# A helical minibinder against a fungal LAGLIDADG endonuclease

One helical phenylalanine stands out on this target, a LAGLIDADG endonuclease from leotiomyceta: both helices of the 67-residue starting minibinder, and the loop between them, gather around its ring.

Target sequence: MAGFVTGEGCFFVKTSKSKTHKLGISVTLNFIIVQNIRDAFLMESFVDFIGCGSFSIAEKSGIARFTVSNFSKIVDVIIPIFEEYPVLGEKAKDFKDFKEVSVLIKSKAHLNSEGLNKILLIKSNMNFKREL

Starting binder: GERELRLEIAEKLFEAASEALRAFLKERKRERGRSSGKKSLSEEDQAELKAHFATFFQALSLEKELS

Co-folded model of the target and the binder:
């Protein structure tokens, strides 16, 4: 229940160690919808009809997942949807930060230490840190 | 109480949004099958898809916030 919520849509800034990046850190934006595996049809259909993303099933967890991680699709498809139909509640703050990171990545700011540190700070404040 | 009532309403809204989106996508899938692999949506259907998708996401987000 806490931290992971079945049937949730989330905006994520992901970082991982990478030997192919000068600063050793890869940054990606992920838009993820998680639903009960009973809704696998719906998650699979998003790939086809929205025209982006990938579909996966975690059978042991009983979860179906729709994930968009391609940067151009995040900027050109996902973000415009939620600019036209505003995100409400607590997730509105995450969407705002998600957009800010998208601008930094688009300008290549994430390839220098100053921009990367700004992204890491934004990431550190996303999702559960705002409750304080 | 009031929070429990708001959560029950949010769950019903999510269920309705999910059902509407599901019905829309199933019909578009049937139409595509009849069109021999034609995959593009009309401009009108693209707008309707976007509205359905956003409504679904908003309902999901509300349910999470209240639970």
């Amino acid at each position: 229940m806490a931290g992971f919520v079945t049937g949730e849509g989330c905006f994520f800034v992901k970082t991982s160690k990478s030997k192919t990046h000068k600063l050793g850190i890869s940054v990606t934006l992920n838009f993820i919808i998680v639903q009960n595996i009973r809704d696998a049809f719906l998650m699979e259909s998003f790939v086809d009809f929205i025209g982006c993303g990938s579909f996966s099933i975690a059978e042991k967890s009983g979860i179906a997942r729709f994930t968009v991680s391609n940067f151009s699709k995040i900027v050109d498809v996902i973000i415009p949807i939620f600019e036209e139909y505003p995100v409400l509640g607590e997730k509105a703050k995450d969407f705002k930060d998600f957009k800010e990171v998208s601008v930094l990545i688009k300008s290549k700011a994430h390839l220098n230490s100053e921009g990367l540190n700004k992204i890491l700070l934004i990431k550190s404040n996303m999702n559960f840190k705002r409750e304080l | 109480g009031e929070r429990e009532l708001r959560l029950e309403i949010a769950e019903k809204l999510f269920e309705a949004a999910s059902e509407a989106l599901r019905a829309f996508l199933k019909e578009r899938k049937r139409e595509r099958g009849r069109s021999s692999g034609k995959k593009s949506l009309s401009e009108e259907d693209q707008a309707e898809l976007k509205a359905h998708f956003a409504t679904f996401f908003q309902a999901l987000s509300l349910e999470k916030e209240l639970s």

Every structure and every effect on binding described here is computed, not measured. Each candidate is made from the reference, the best design so far, and compared with it. Residues belong to the binder unless identified as the target's.

## The second helix and the target's loops

K64R replaces a lysine that only grazes target E8. Against the reference, it is predicted to leave binding about the same. The arginine lies against target G7, apparently to little effect.

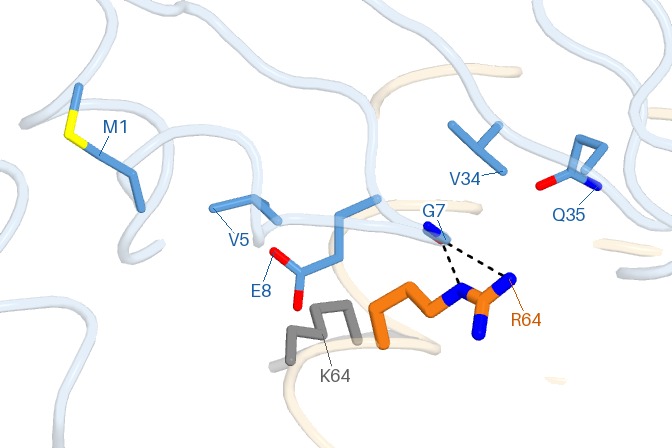
K64R near target G7, E8 and Q35, with the old side chain gray, the new one orange and target residues blue. Each close-up shows one of several predicted models, with close polar atoms joined by dashes; some don't hold up in repeat predictions, and the text doesn't count them.

L49F+E65R changes a leucine resting on target F49 and a glutamate near the like-charged target E90. In this variant, predicted recognition roughly equals that of the reference. The new ring reaches target I50 as well as F49, while R32 loses its packing on target F49 and R65 finds no steady partner. Gains and losses may cancel.

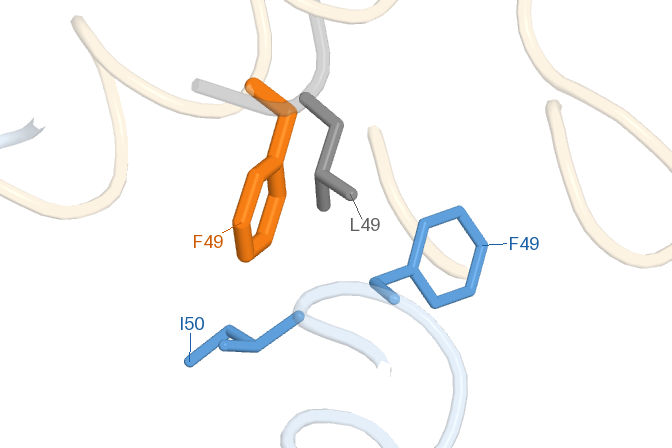
L49F beside target F49 and I50.

E65L alone removes that same negative charge near target E90. When it is modeled, the complex is greatly destabilized, and the binder cannot be placed reliably. Relieving repulsion ought to help, so the contacts do not explain this.

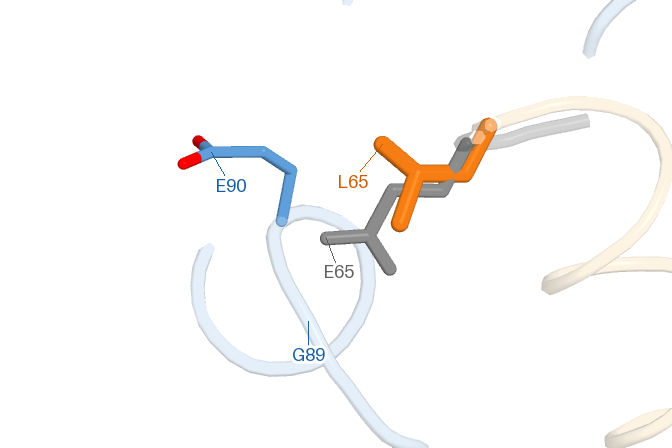
E65L beside target G89 and E90.

K50L+S61T alters a lysine lying on target I81 and Y85 and a serine against target K91. In this model, the pair appears to leave the binder worse at binding. Both new residues keep those partners, but F57 loses target K91, perhaps reflecting a small shift of the helix.

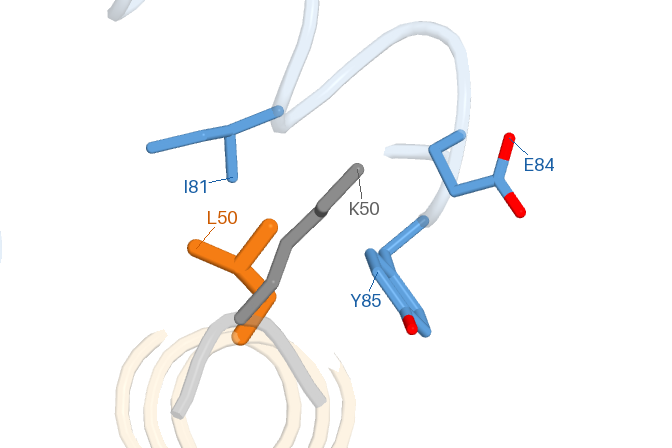
K50L among target I81, E84 and Y85.

Q58L+E65F replaces a glutamine hydrogen-bonded to the backbone of target P86, along with the glutamate near target E90. The predicted result is a poorer binder than the reference. L58 touches target L88 but has no side-chain donor for that bond, and F65 finds no lasting contact. Either substitution could be responsible.

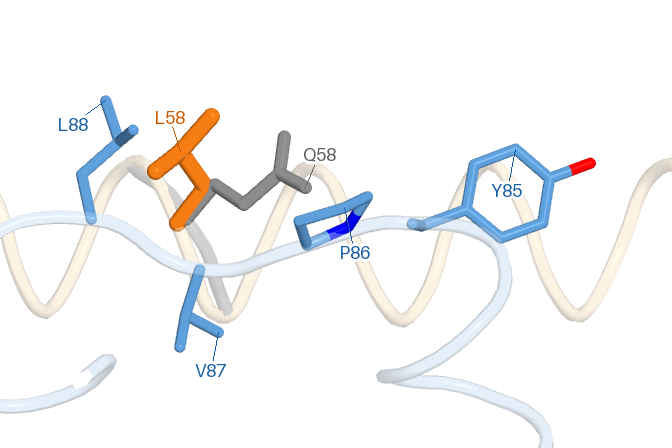
Q58L along target Y85, P86, V87 and L88.

## The hydrophobic center and its borders

L25V+K29Y changes two residues that lean on target F49, the lysine also touching target F41. Predicted recognition is far poorer than in the reference, with no dependable binding arrangement. A shorter valine and a rigid tyrosine could each disturb the enclosure of target F49.

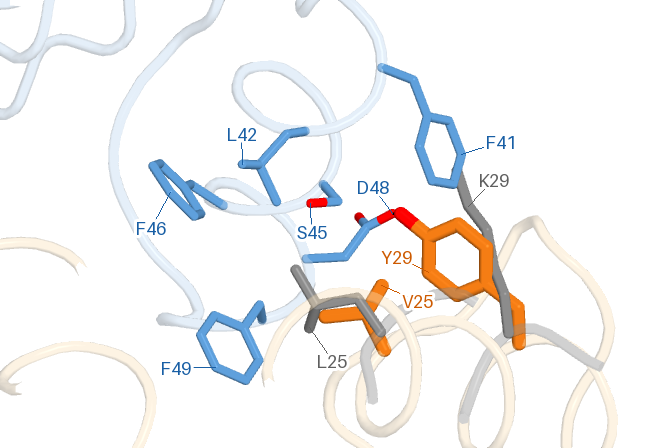
L25V and K29Y near target F41, F46 and F49.

F53L shrinks the residue seated among target F31, I33, F46, I50, I81 and F82. The modeled complex is severely destabilized, and the binder's position becomes uncertain. Leucine is still hydrophobic, so this pocket probably needs the volume and flat face of the ring.

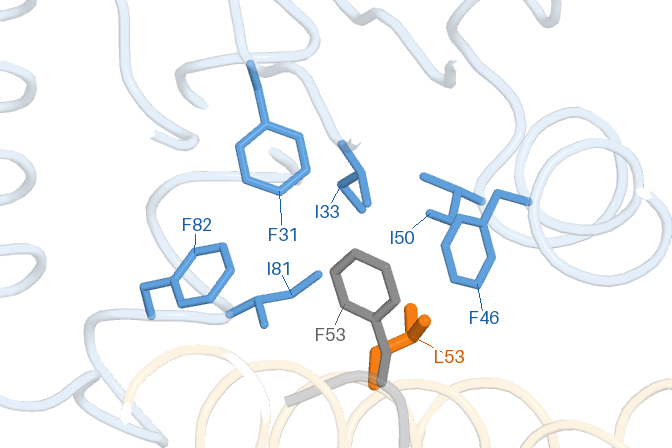
F53L amid target F31, I33, F46, I50, I81 and F82.

K29F+A47L replaces the lysine on target F41 and F49 and an alanine just brushing target Y85. In this model, the pair appears to make binding much worse. No trustworthy placement emerges, leaving lost charge at 29 and added bulk at 47 as possible causes.

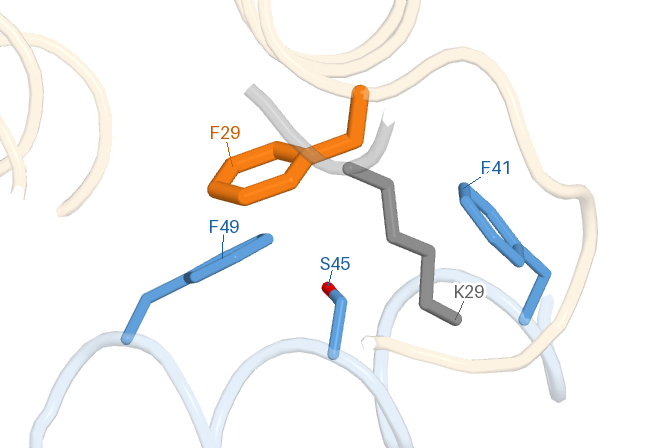
K29F beside target F41, S45 and F49.

F57N+K64Q changes a ring lodged among target F11, F31, F82, V87 and K91, plus the lysine skimming target E8. Against the reference, it is predicted to give a far poorer binder, with no well-defined complex. I suspect the small polar amide in a largely hydrophobic pocket, though K64Q is not tested alone.

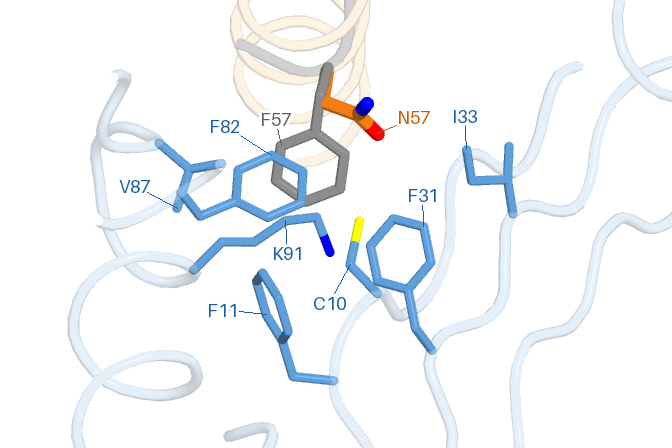
F57N among target F11, F31, F82 and V87.

K29I+L60F alters the lysine on target F41 and F49 and a leucine lightly touching target G7, I33 and Q35. Computed recognition falls far below that of the reference, and the binder has no clear seat. Isoleucine lacks lysine's reach and charge, while phenylalanine may crowd the surface near target G7.

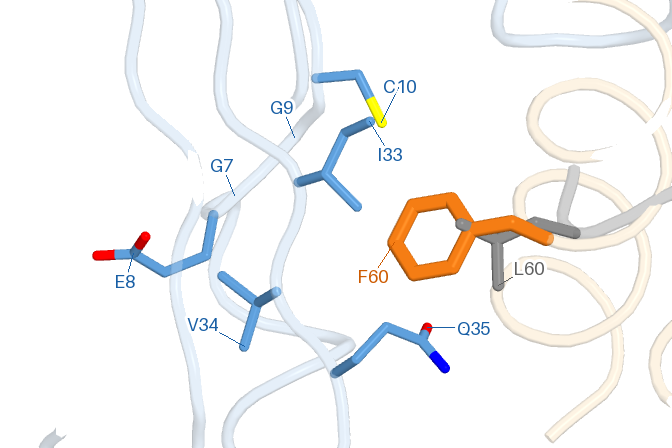
L60F near target G7, E8, I33 and Q35.

L21Y replaces a leucine nestled against target L42 and F46. When it is modeled, the complex is destabilized. The geometry is too uncertain to read contacts from, but either the ring's bulk or its polar hydroxyl might suit this greasy patch poorly.

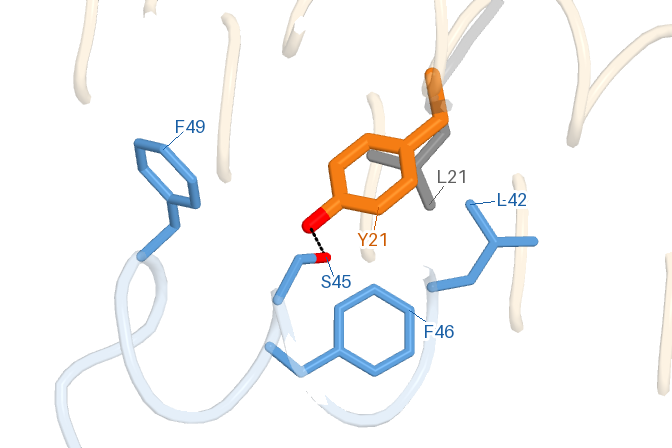
L21Y beside target L42, S45, F46 and F49.

F57H+K64V again changes the ring in the pocket of target F11, F31 and F82, and the lysine by target E8. In this model, binding appears worse. Histidine stays in the pocket, adding target C10 and losing target K91, while V64 only grazes target G7. As with asparagine, a smaller, more polar residue at 57 plausibly matches the pocket less well.

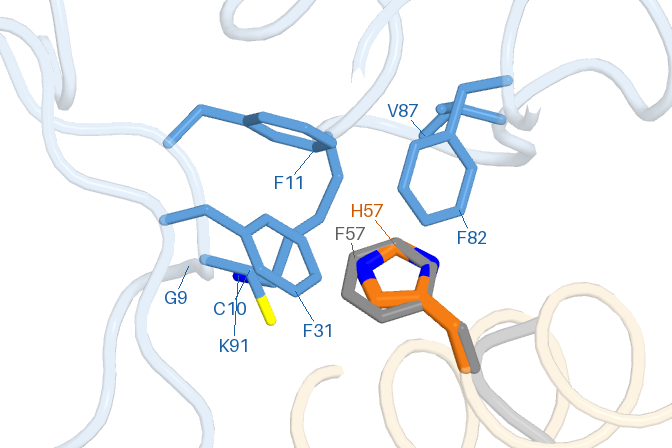
F57H among target C10, F11, F31, F82 and V87.

## The target's backbone and the surface around its Y85

S61N lengthens the serine that contacts target K91. It is predicted to make a better binder, and becomes the reference. Asparagine keeps that contact and hydrogen-bonds to the backbone of target G9, which has no side chain to obstruct it. That bond probably outweighs the packing lost between F56 and target Q35, and between F57 and target K91. Threonine, tried here earlier, lacks the amide's reach.

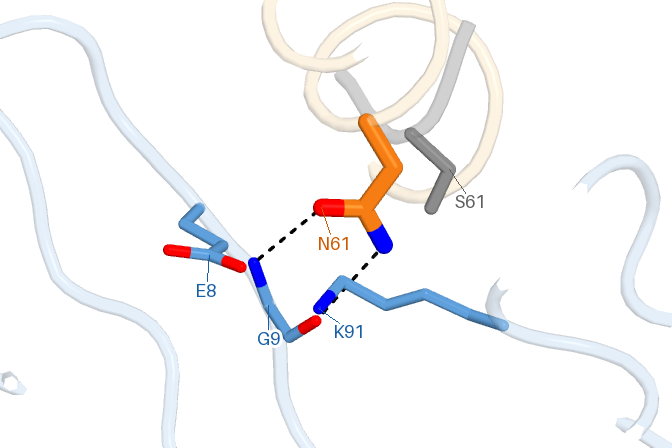
S61N beside target E8, G9 and K91.

L41V+A54I shortens the loop leucine on target F49 and enlarges an alanine against target Y85. In this variant, predicted recognition is far poorer, and no reliable arrangement is found. Isoleucine may wedge the surfaces apart, or valine may fall short of its partner.

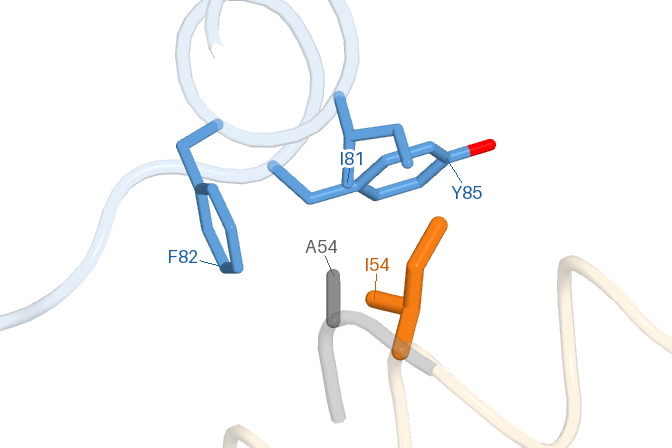
A54I facing target I81, F82 and Y85.

Q46K+A51G changes a glutamine with no regular target partner and another alanine on target Y85. The modeled complex is essentially unaffected, so the reference stays. K46 remains unengaged and G51 scarcely reaches the tyrosine, suggesting that the methyl at 51 matters little.

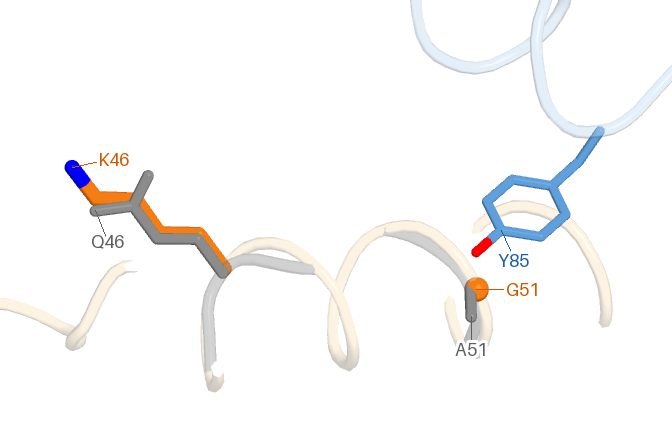
Q46K and A51G with target Y85.

R22T+Q58N replaces an arginine that forms a salt bridge with target D39 and touches target L42, and the glutamine now bonded to the backbone of target P86 and L88. In this model, the pair appears to improve binding, and both are carried forward. T22 gives up the salt bridge and rests on target F41. N58 keeps the backbone bonds and adds packing on target V87, while A54 gains target F82. The shorter amide may draw the helix closer, but neither substitution is isolated.

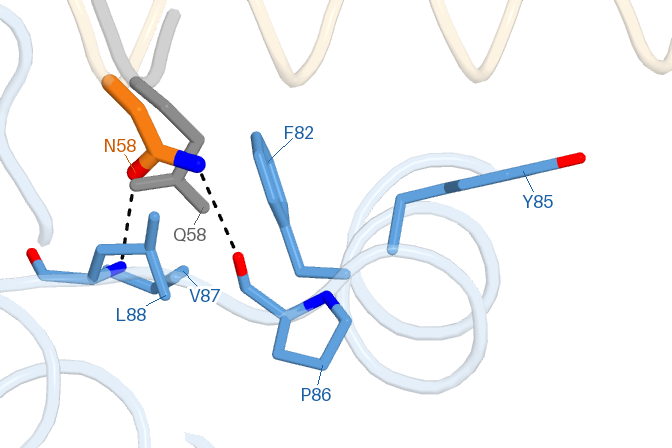
Q58N along target P86, V87 and L88.

## Along the target helix bearing F46 and F49

K29Y+H52Y changes the lysine on target F41 and F49, now also hydrogen-bonded to target S45, and a histidine without a stable contact. Against the reference, it is predicted to give a poorer binder. Y29 touches the same residues and bonds to target D48 instead, while Y52 stays unengaged. Every candidate replacing K29 has fared worse, hinting that a flexible cation suits this spot, although each carried a second substitution.

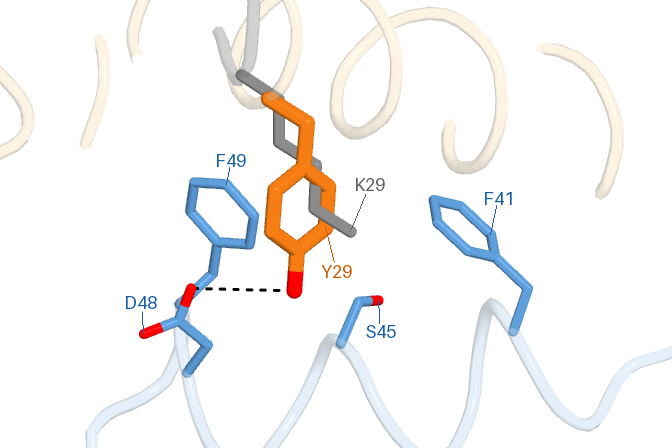
K29Y among target F41, S45, D48 and F49.

L21F+G33A alters the leucine on target L42 and F46 and a glycine with no consistent target contact. Predicted recognition improves, and this candidate becomes the reference. F21 keeps the same partners, S18 gains a hydrogen bond to target D39, and F53 reaches target F66, though F56 loses target M43. Phenylalanine may fill the patch better, which would implicate the hydroxyl in L21Y, but alanine could also help by steadying the first helix.

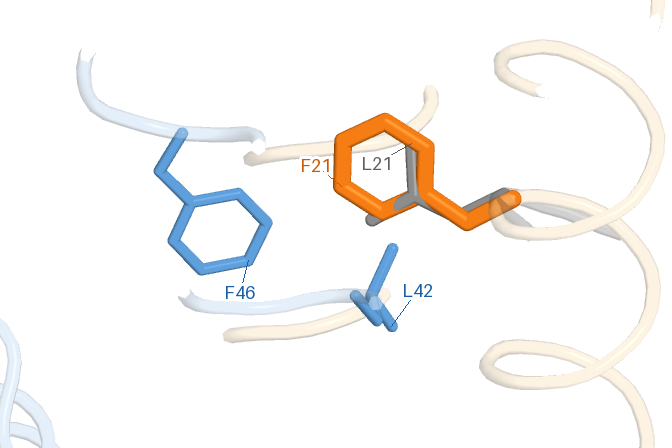
L21F against target L42 and F46.

L49F+S67Q replaces the leucine now lying on target F49 and I50 and the terminal serine that brushes target F4. When the pair is modeled, the complex is destabilized. The ring keeps the leucine's partners and Q67 hydrogen-bonds to target T6, but F53 loses target F66. L49F was tolerated in an earlier pairing, so the cause is unclear.

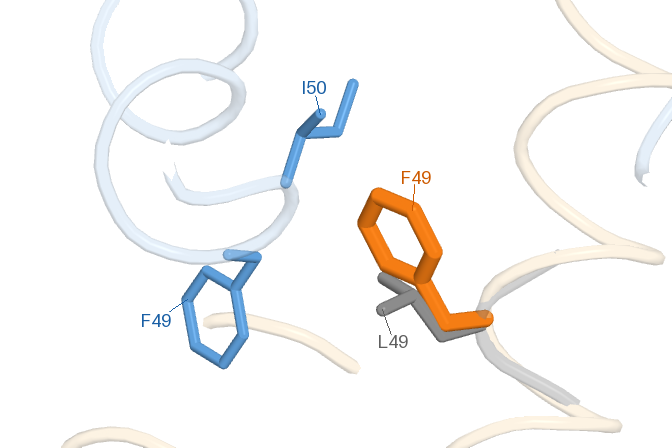
L49F against target F49 and I50.

## The interface as a whole

The best design is L21F+R22T+G33A+Q58N+S61N, predicted to bind far better than the start, with a confidently modeled interface.

Final binder: GERELRLEIAEKLFEAASEAFTAFLKERKRERARSSGKKSLSEEDQAELKAHFATFFNALNLEKELS

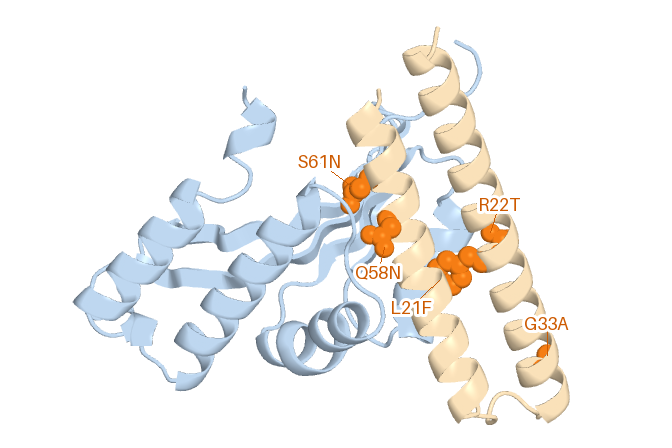
The final complex, with the target pale blue, the binder pale orange and side chains that differ from the start as orange spheres.

The predictions favor phenylalanines at binder positions 53 and 57, filling the hydrophobic surface around target F31 and F82, with the cleanest evidence at 53. A further phenylalanine at 21, introduced together with A33, suits target L42 and F46. Around target F49, the favored design keeps L25, L41 and L49 and the long cationic side chains of R28, K29 and R32. Along the target's backbone it uses short amides: N61 for target G9 and, introduced together with T22, N58 for target P86 and L88.

The predictions argue against smaller or more polar residues in the central pockets, tyrosine at 21 and hydrophobic replacements at 65. More tentatively, since these came in pairs, they disfavor replacing K29 or adding bulk at 47, 54 and 60.